Variants of a minibinder against a CopG family transcriptional regulator

The target was a CopG family transcriptional regulator from Cyanobacteriota.

Target sequence: MTITTVGRPRRNRLTDRVNYKLDRDIRGILSRIADRQGRTEGAQVEQTILFYEACQRLNHEGESITMDAINSKINQIWDELIANEESNRS

Starting binder sequence: SEFLDILDKLLDMVDDGKIKTKEDLMISALKLAAEANKKGAGFSKAFVRILVSGVAYFSNAGEEFDLNDKEFDELYNEAAKKYPEEAKYIPQ

Modelled complex:
């Protein structure tokens, strides 16, 4: 069971299937945002979580919260997740 | 959640053409955050910053609403001058 991250670090990651009950109106908000962005609801959940974490980190660092900065911080979050996975396998 | 509810309302206003400029966005965000704070939400100016960034990030017209810190502070201060009764409900 060897996981290779070379070349495709995000595509071959493990996923969980979860069974949450969500308030119907809250889920509706998620669906509308996903539709605006052309994503599935699951992808939008992930992107919304990453957006919020990126904004919190930028705010803590005293940085501007622009679209470019958010995207760059999201890439840094992914780099950390991949690095932690590699470290844990050693 | 109160954040996502306000974000959805702001995105609807962009879609409906009620928010067309960064100034429109700031005024609407200020008023909705203030209304939520009257009900105990506890939104700070920092949450307003994240709200307006969310509109840019999740909107089809996102680049139109992308603000750096200088633009945010200028527009926030202008909106707060126009609507001081709302702004007093939003701590720094």
């Amino acid at each position: 069971m060897t996981i290779t991250t070379v070349g495709r670090p995000r595509r071959n990651r493990l996923t969980d299937r979860v069974n949450y009950k969500l308030d119907r109106d809250i889920r509706g908000i998620l669906s509308r945002i996903a539709d605006r962005q052309g994503r599935t609801e699951g992808a939008q959940v992930e992107q919304t979580i990453l957006f919020y974490e990126a904004c919190q980190r930028l705010n803590h660092e005293g940085e501007s919260i622009t679209m470019d900065a958010i995207n760059s911080k999201i890439n840094q979050i992914w780099d950390e997740l991949i690095a932690n996975e590699e470290s844990n396998r050693s | 959640s109160e954040f996502l509810d306000i974000l959805d309302k702001l995105l609807d206003m962009v879609d409906d053409g009620k928010i067309k400029t960064k100034e429109d966005l700031m005024i609407s965000a200020l008023k909705l955050a203030a209304e939520a704070n009257k009900k105990g939400a506890g939104f700070s100016k920092a949450f307003v910053r994240i709200l307006v960034s969310g509109v840019a990030y999740f909107s089809n017209a996102g680049e139109e609403f992308d603000l750096n810190d200088k633009e945010f502070d200028e527009l926030y201060n202008e909106a707060a001058k126009k609507y001081p009764e709302e702004a007093k409900y939003i701590p720094q």

Every structure and binding outcome described here was predicted by computation, and none was measured.

Step 1. G54V+Y57A changed helix 3 of the starting binder. Gly54 grazed target Phe51, while Tyr57 lay against Phe51 and Ile70 and hydrogen-bonded to Gln47 and Asn71. Predicted affinity was far lower, and no reliable complex emerged. Losing the tyrosine's ring and hydroxyl was a likely cause, although valine may also have crowded Phe51.

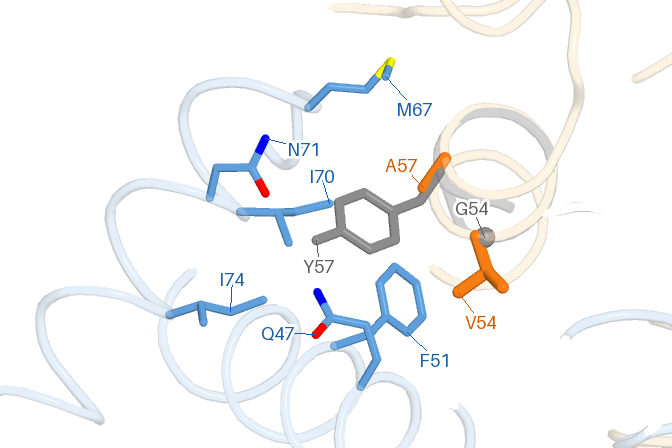
G54V+Y57A laid onto the earlier pose near target Gln47, Phe51, Ile70 and Asn71, with old side chains gray, new ones orange and target residues blue. The close-ups each come from a single predicted structure, whose polar contacts are dashed; the description keeps to bonds found in a majority of the models.

Step 2. L67V shortened a binder loop residue that only brushed target Ile65 and Thr66. The variant scored level with the start and was not kept. Valine made the same glancing contacts, suggesting that this side chain contributed little, although binder Asp69 lost a hydrogen bond to target Ser64.

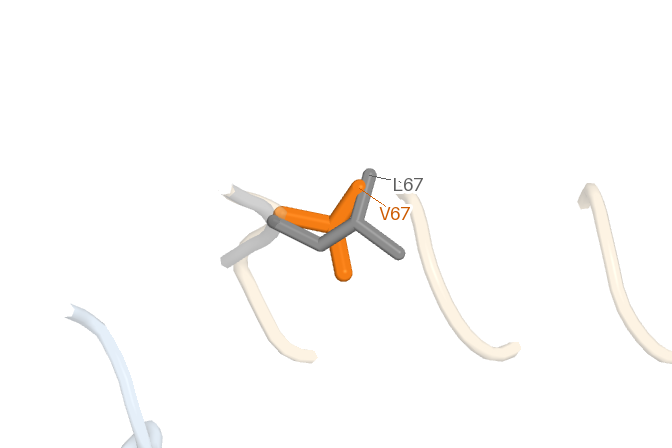
L67V, with no target residue near enough to be drawn.

Step 3. In S53I+F58S, binder Ser53 had touched target Ile65 and hydrogen-bonded to its backbone. Binder Phe58 had nestled among target Ile33, Gln37 and Phe51, its backbone bonded to Gln37. The pair was computed to be highly unfavorable, with no dependable binding mode. Serine probably left the phenylalanine's space unfilled, and isoleucine may have been too bulky at 53.

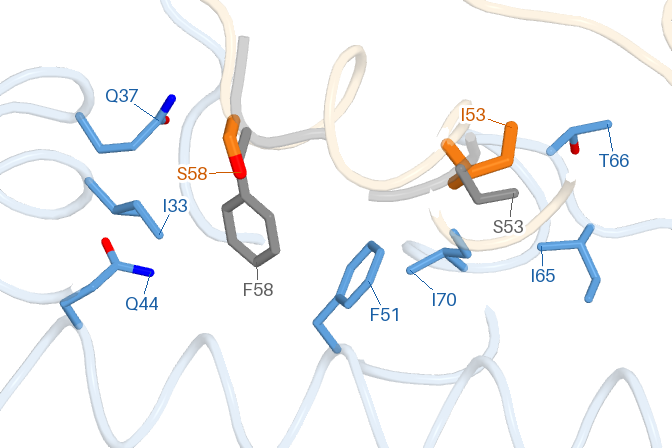
S53I+F58S beside target Ile33, Gln37, Phe51 and Ile65.

Step 4. L11D put an acid in binder helix 1, where leucine had rested against target Arg36. It scored far below the start and could not be placed with confidence. Despite the nearby positive charge, the position seemed to prefer a nonpolar group, perhaps to cover the arginine's aliphatic stem.

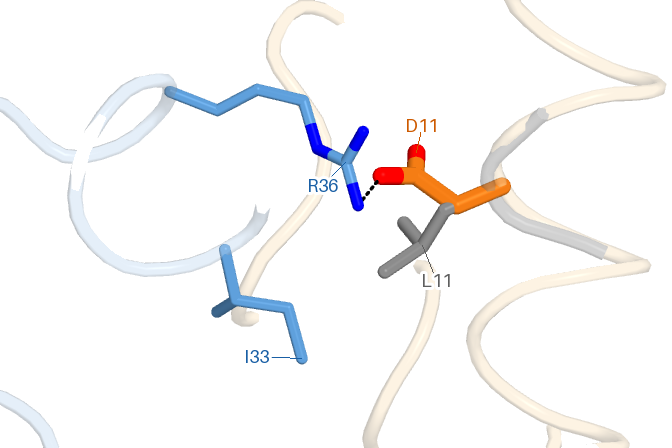
L11D beside target Ile33 and Arg36.

Step 5. D5Y+F58L replaced binder Asp5, which skimmed target Ile29, and the ring that met target Ile33, Gln37 and Phe51. The mutations were expected to reduce affinity sharply, and the bound arrangement was uncertain. Leucine may have been a poor substitute for a broad aromatic face, but the new tyrosine could have shared the blame.

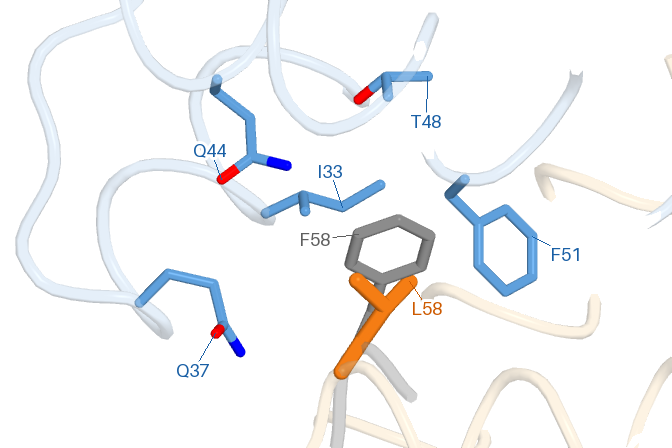
F58L among target Ile33, Gln37 and Phe51.

Step 6. D69N neutralized a residue in binder helix 4 that touched target Ser64 and hydrogen-bonded to it through side chain and backbone. Predicted affinity was much higher, and this became the current lead. Asn69 kept the packing and backbone bond with Ser64, but its side chain now bonded to the backbone of target Gly62. An amide can donate a hydrogen bond to a carbonyl, as a carboxylate cannot, which plausibly explained the gain. Elsewhere, binder Ile50 reached target Tyr52 and binder Tyr57 settled against target Met67 and Asn71, while binder Ala56 left Met67.

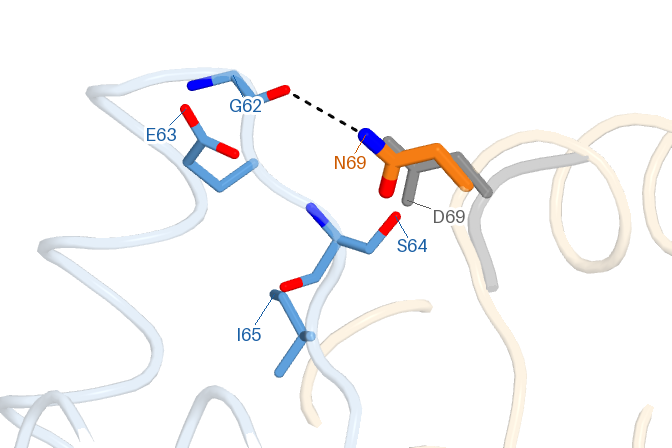
D69N beside target Gly62, Glu63, Ser64 and Ile65.

Step 7. I50P+N69F replaced the new asparagine, bonded to target Gly62 and Ser64, along with binder Ile50, which contacted target Phe51, Tyr52 and Cys55. The variant scored far below the current lead and gave no convincing complex. Proline probably disturbed helix 3, and phenylalanine could not supply the amide's hydrogen bond.

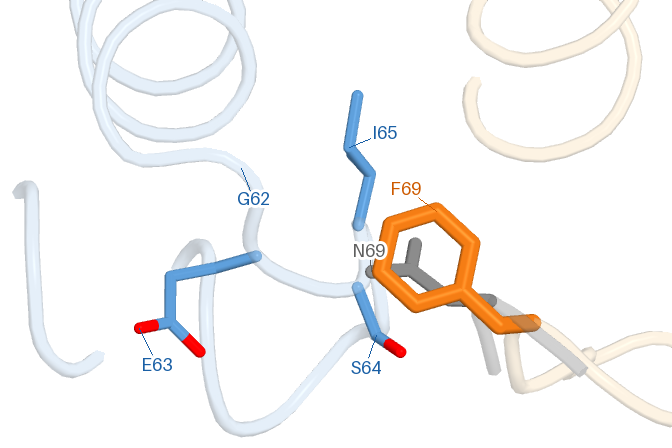
N69F beside the target loop from Gly62 to Ile65.

Step 8. F58I+D66Q altered binder Phe58, seated against target Ile33, Gln37 and Phe51, and binder Asp66, which lay along target Thr66 and Met67 and bonded to the Met67 backbone. The result was computed to be strongly unfavorable, leaving no trustworthy contacts to inspect. Branched isoleucine may have fitted the ring's site badly, and glutamine may have overshot the backbone.

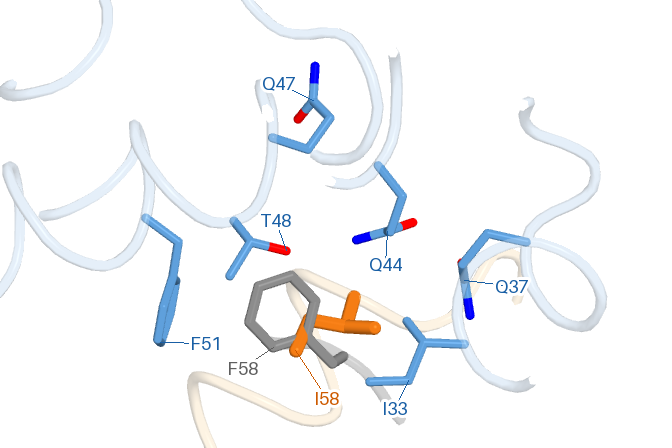
F58I among target Ile33, Gln37, Thr48 and Phe51.

Step 9. D66V+N69Y exchanged the binder side chains that hydrogen-bonded to the target backbone at Met67 and Gly62. Predicted affinity fell steeply, and the binder found no well-defined position. Short polar groups seemed better suited to this exposed backbone, though neither mutation was tested alone.

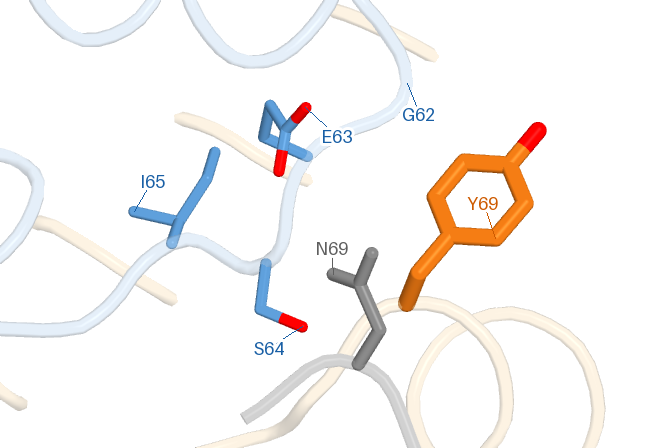
N69Y near target Gly62, Glu63 and Ser64.

Step 10. S1Q+D8N changed binder Ser1, which had no persistent target contact, and Asp8, which touched target Ile29 and formed a salt bridge with Arg32. The pair scored far below the current lead. Gln1 grazed target Ile26, and Asn8 stayed on Ile29 without the bridge, while Arg32 paired with binder Asp12. The lost charge was a possible cause, but these modest shifts did not fully explain so large a drop.

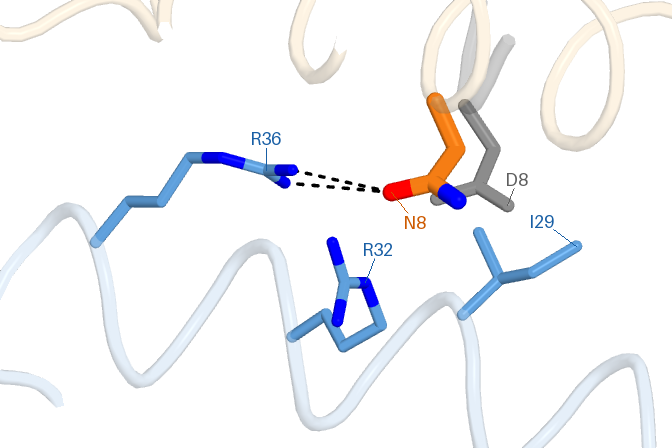
D8N beside target Ile29, Arg32 and Arg36.

Step 11. L4M+F47A replaced binder Leu4, which leaned on target Ile29, and Phe47, which had no lasting contact with the target. Predicted affinity was essentially unchanged, and the current lead stayed. Met4 still covered Ile29, apparently doing the leucine's job. Binder Ala56 regained target Met67, while binder Ile50 lost target Tyr52.

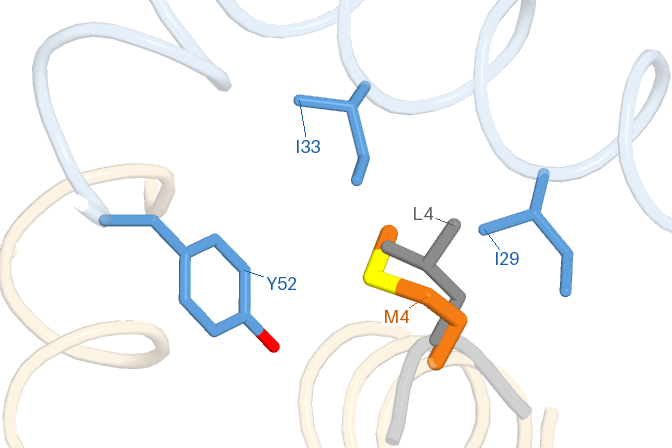
L4M near target Ile29, Ile33 and Tyr52.

Step 12. L11D was made again, now in the current lead, where binder Leu11 touched target Ile33 as well as Arg36. It was computed to be unfavorable. This time Asp11 formed a salt bridge with Arg36, but the Ile33 contact disappeared. The ion pair apparently did not repay the lost hydrophobic packing and the cost of partly burying a charge.

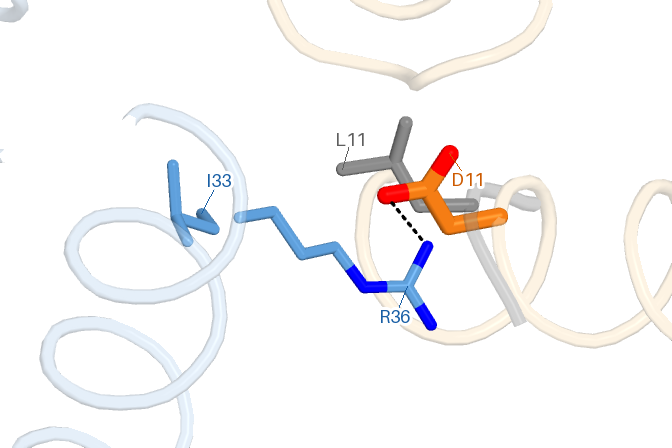
L11D with target Ile33 and Arg36.

Step 13. D12T+S53A replaced binder Asp12, salt-bridged to target Arg36, and Ser53, whose hydroxyl bonded to the backbone of target Ile65. The pair was expected to enhance affinity, and both mutations joined the current lead. Thr12 scarcely reached Arg36, Ala53 still sat against Ile65, and binder Ala56 picked up target Met67. Alanine may have suited the helix and its nonpolar surroundings, and binder Asp15 remained to pair with Arg36, but the credit could not be divided.

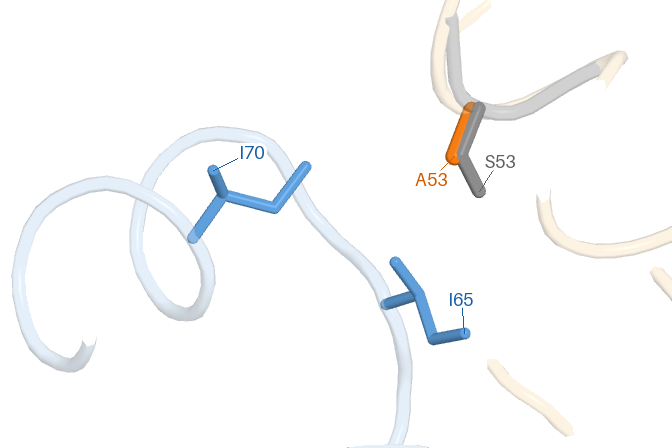
S53A beside target Ile65 and Ile70.

Step 14. L4M+D15Q altered binder Leu4, on target Ile29, and Asp15, the remaining charged partner of target Arg36. The variant scored below the current lead. Met4 kept its contact, Gln15 offered Arg36 a neutral hydrogen bond, and binder Asp8 gained a bridge to that arginine. Since methionine had appeared harmless in step 11, losing the charge at 15 was the likelier cause.

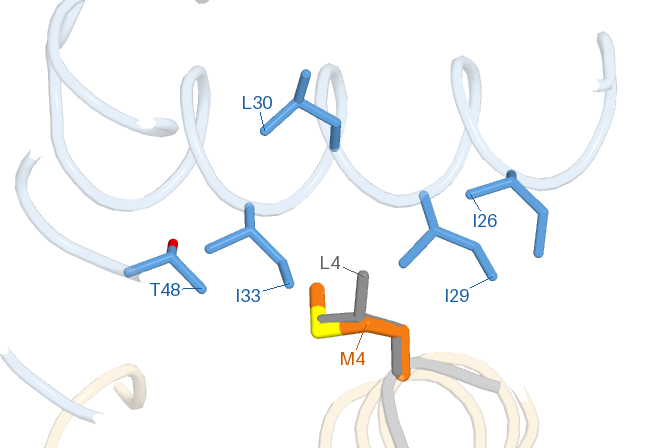
L4M among target Ile26, Ile29, Leu30 and Ile33.

Step 15. D15E+Y57A lengthened the binder acid facing target Arg36 and truncated Tyr57, which engaged target Gln47, Phe51, Met67, Ile70 and Asn71. Predicted affinity was far lower. Glu15 preserved the salt bridge, whereas Ala57 retained only Phe51 of those partners and met target Ile3 through packing and a backbone hydrogen bond. Among other shifts, binder Asn69 lost its bond to target Gly62. As in step 1, the missing tyrosine was the main suspect.

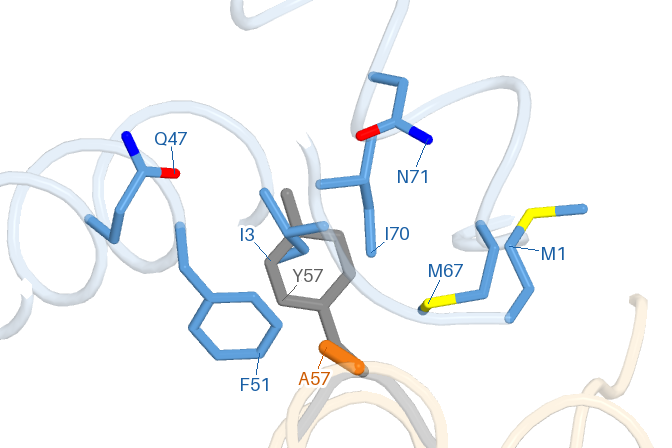
Y57A with target Ile3, Gln47, Phe51, Met67, Ile70 and Asn71.

Step 16. D5K+I50F changed binder Asp5, at the fringe of target Ile29, and Ile50, which lay against target Phe51, Tyr52 and Cys55. The variant scored above the current lead and replaced it. Lys5 stretched across target Ile26 and Ile29. Phe50 spread over target Tyr52, Cys55, Gln56, Asn59 and Ile65, while binder Ala53 took up the Phe51 contact. Both larger side chains covered more surface, so either could have helped.

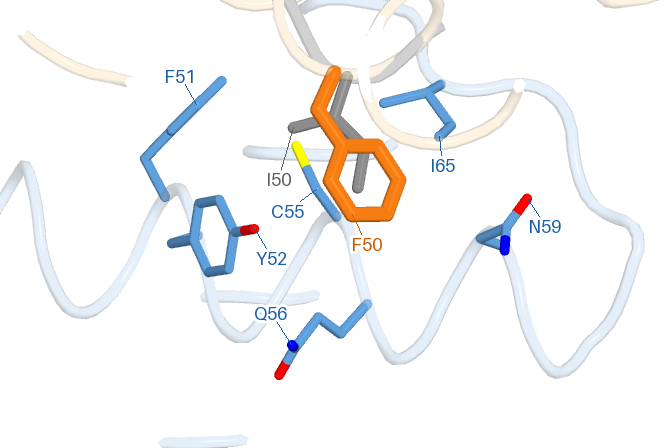
I50F among target Tyr52, Cys55, Gln56, Asn59 and Ile65.

Step 17. D8W+A53F placed aromatics at binder Asp8, which met target Ile29 and Arg32, and Ala53, tucked against target Phe51 and Ile65. The combination was computed to be very unfavorable, with no credible docking geometry. Phenylalanine probably overfilled the space at 53, echoing step 3, although tryptophan may also have interfered.

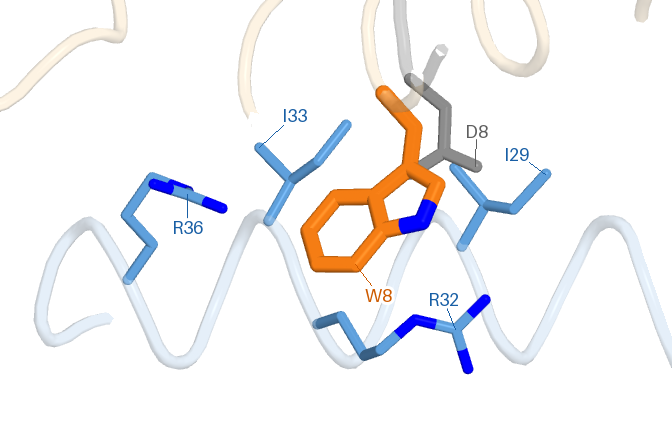
D8W near target Ile29, Arg32, Ile33 and Arg36.

Step 18. F3Y+D8G added a hydroxyl to binder Phe3, which contacted target Phe51 and Tyr52, and removed the Asp8 side chain from target Ile29 and Arg32. Predicted affinity held about steady, and the pair was not adopted. Tyr3 kept the aromatic contacts, Gly8 hardly reached Ile29, and binder Leu4 slipped off it. Unless tyrosine compensated, the Arg32 bridge was dispensable here, which weakened the charge explanation for step 10.

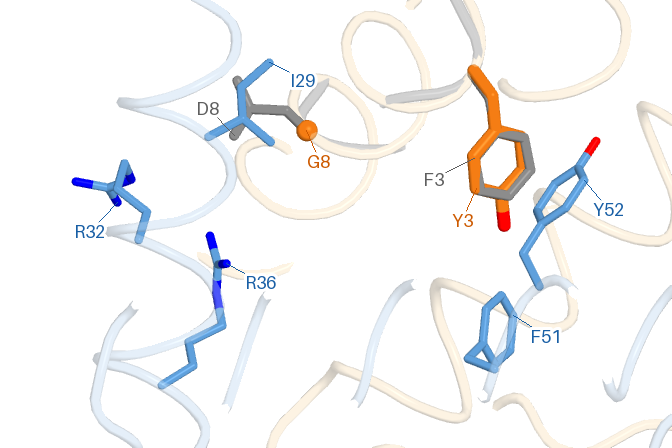
F3Y+D8G with target Ile29, Arg32, Phe51 and Tyr52.

Step 19. D8I+T12W put bulky hydrophobic residues at binder Asp8, beside target Ile29 and Arg32, and Thr12, which grazed target Arg36. The mutations were expected to reduce affinity greatly. Both new side chains gathered on Ile29, and binder Leu4 lost that contact. Binder Leu11 left Arg36, and binder Phe58 shifted its packing from target Gln37 to Thr48, suggesting that the added bulk had disturbed the binder's seating.

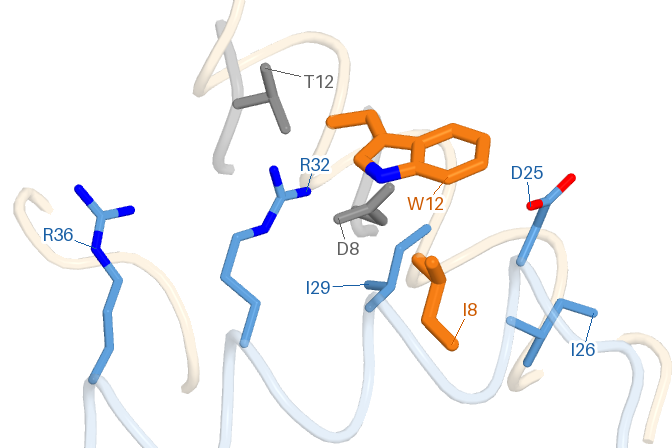
D8I+T12W near target Ile26, Ile29, Arg32 and Arg36.

The best design came from step 16 and carried D5K+D12T+I50F+S53A+D69N. Its predicted affinity was far higher than the start's, and its interface was modelled with confidence.

Final binder sequence: SEFLKILDKLLTMVDDGKIKTKEDLMISALKLAAEANKKGAGFSKAFVRFLVAGVAYFSNAGEEFDLNNKEFDELYNEAAKKYPEEAKYIPQ

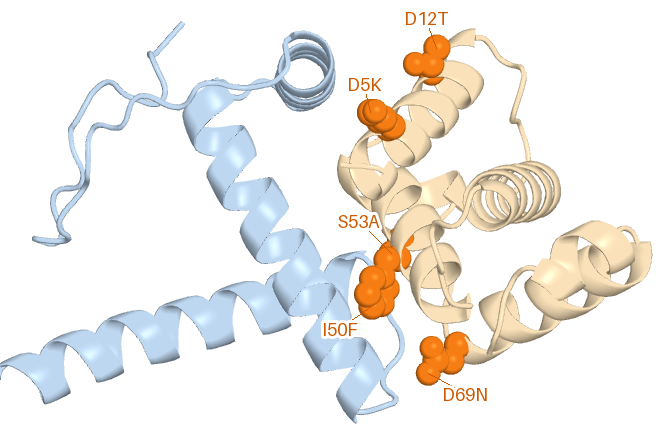
The whole final complex, with the target pale blue, the binder pale orange and side chains that differ from the start as orange spheres.

The predictions favored an aromatic face on binder helix 3: Phe50 near target Tyr52 and Cys55, Tyr57 against Phe51 and bonded to Gln47 and Asn71, and Phe58 beside Ile33 and Gln37, with a small alanine at 53. These preferences came from paired mutations and remained inferences. Single mutations supported leucine over aspartate at binder position 11 and asparagine over aspartate at 69, where the amide reached the target backbone. The favored design also kept binder Asp66 on the backbone of target Met67 and an acid at 15 for target Arg36, while binder Leu4 and Lys5 covered target Ile29. The predictions argued against removing the rings at binder positions 57 and 58, placing proline at 50, adding bulk at 53 or at 8 and 12 together, and trading the short polar residues at 66 and 69 for hydrophobic ones.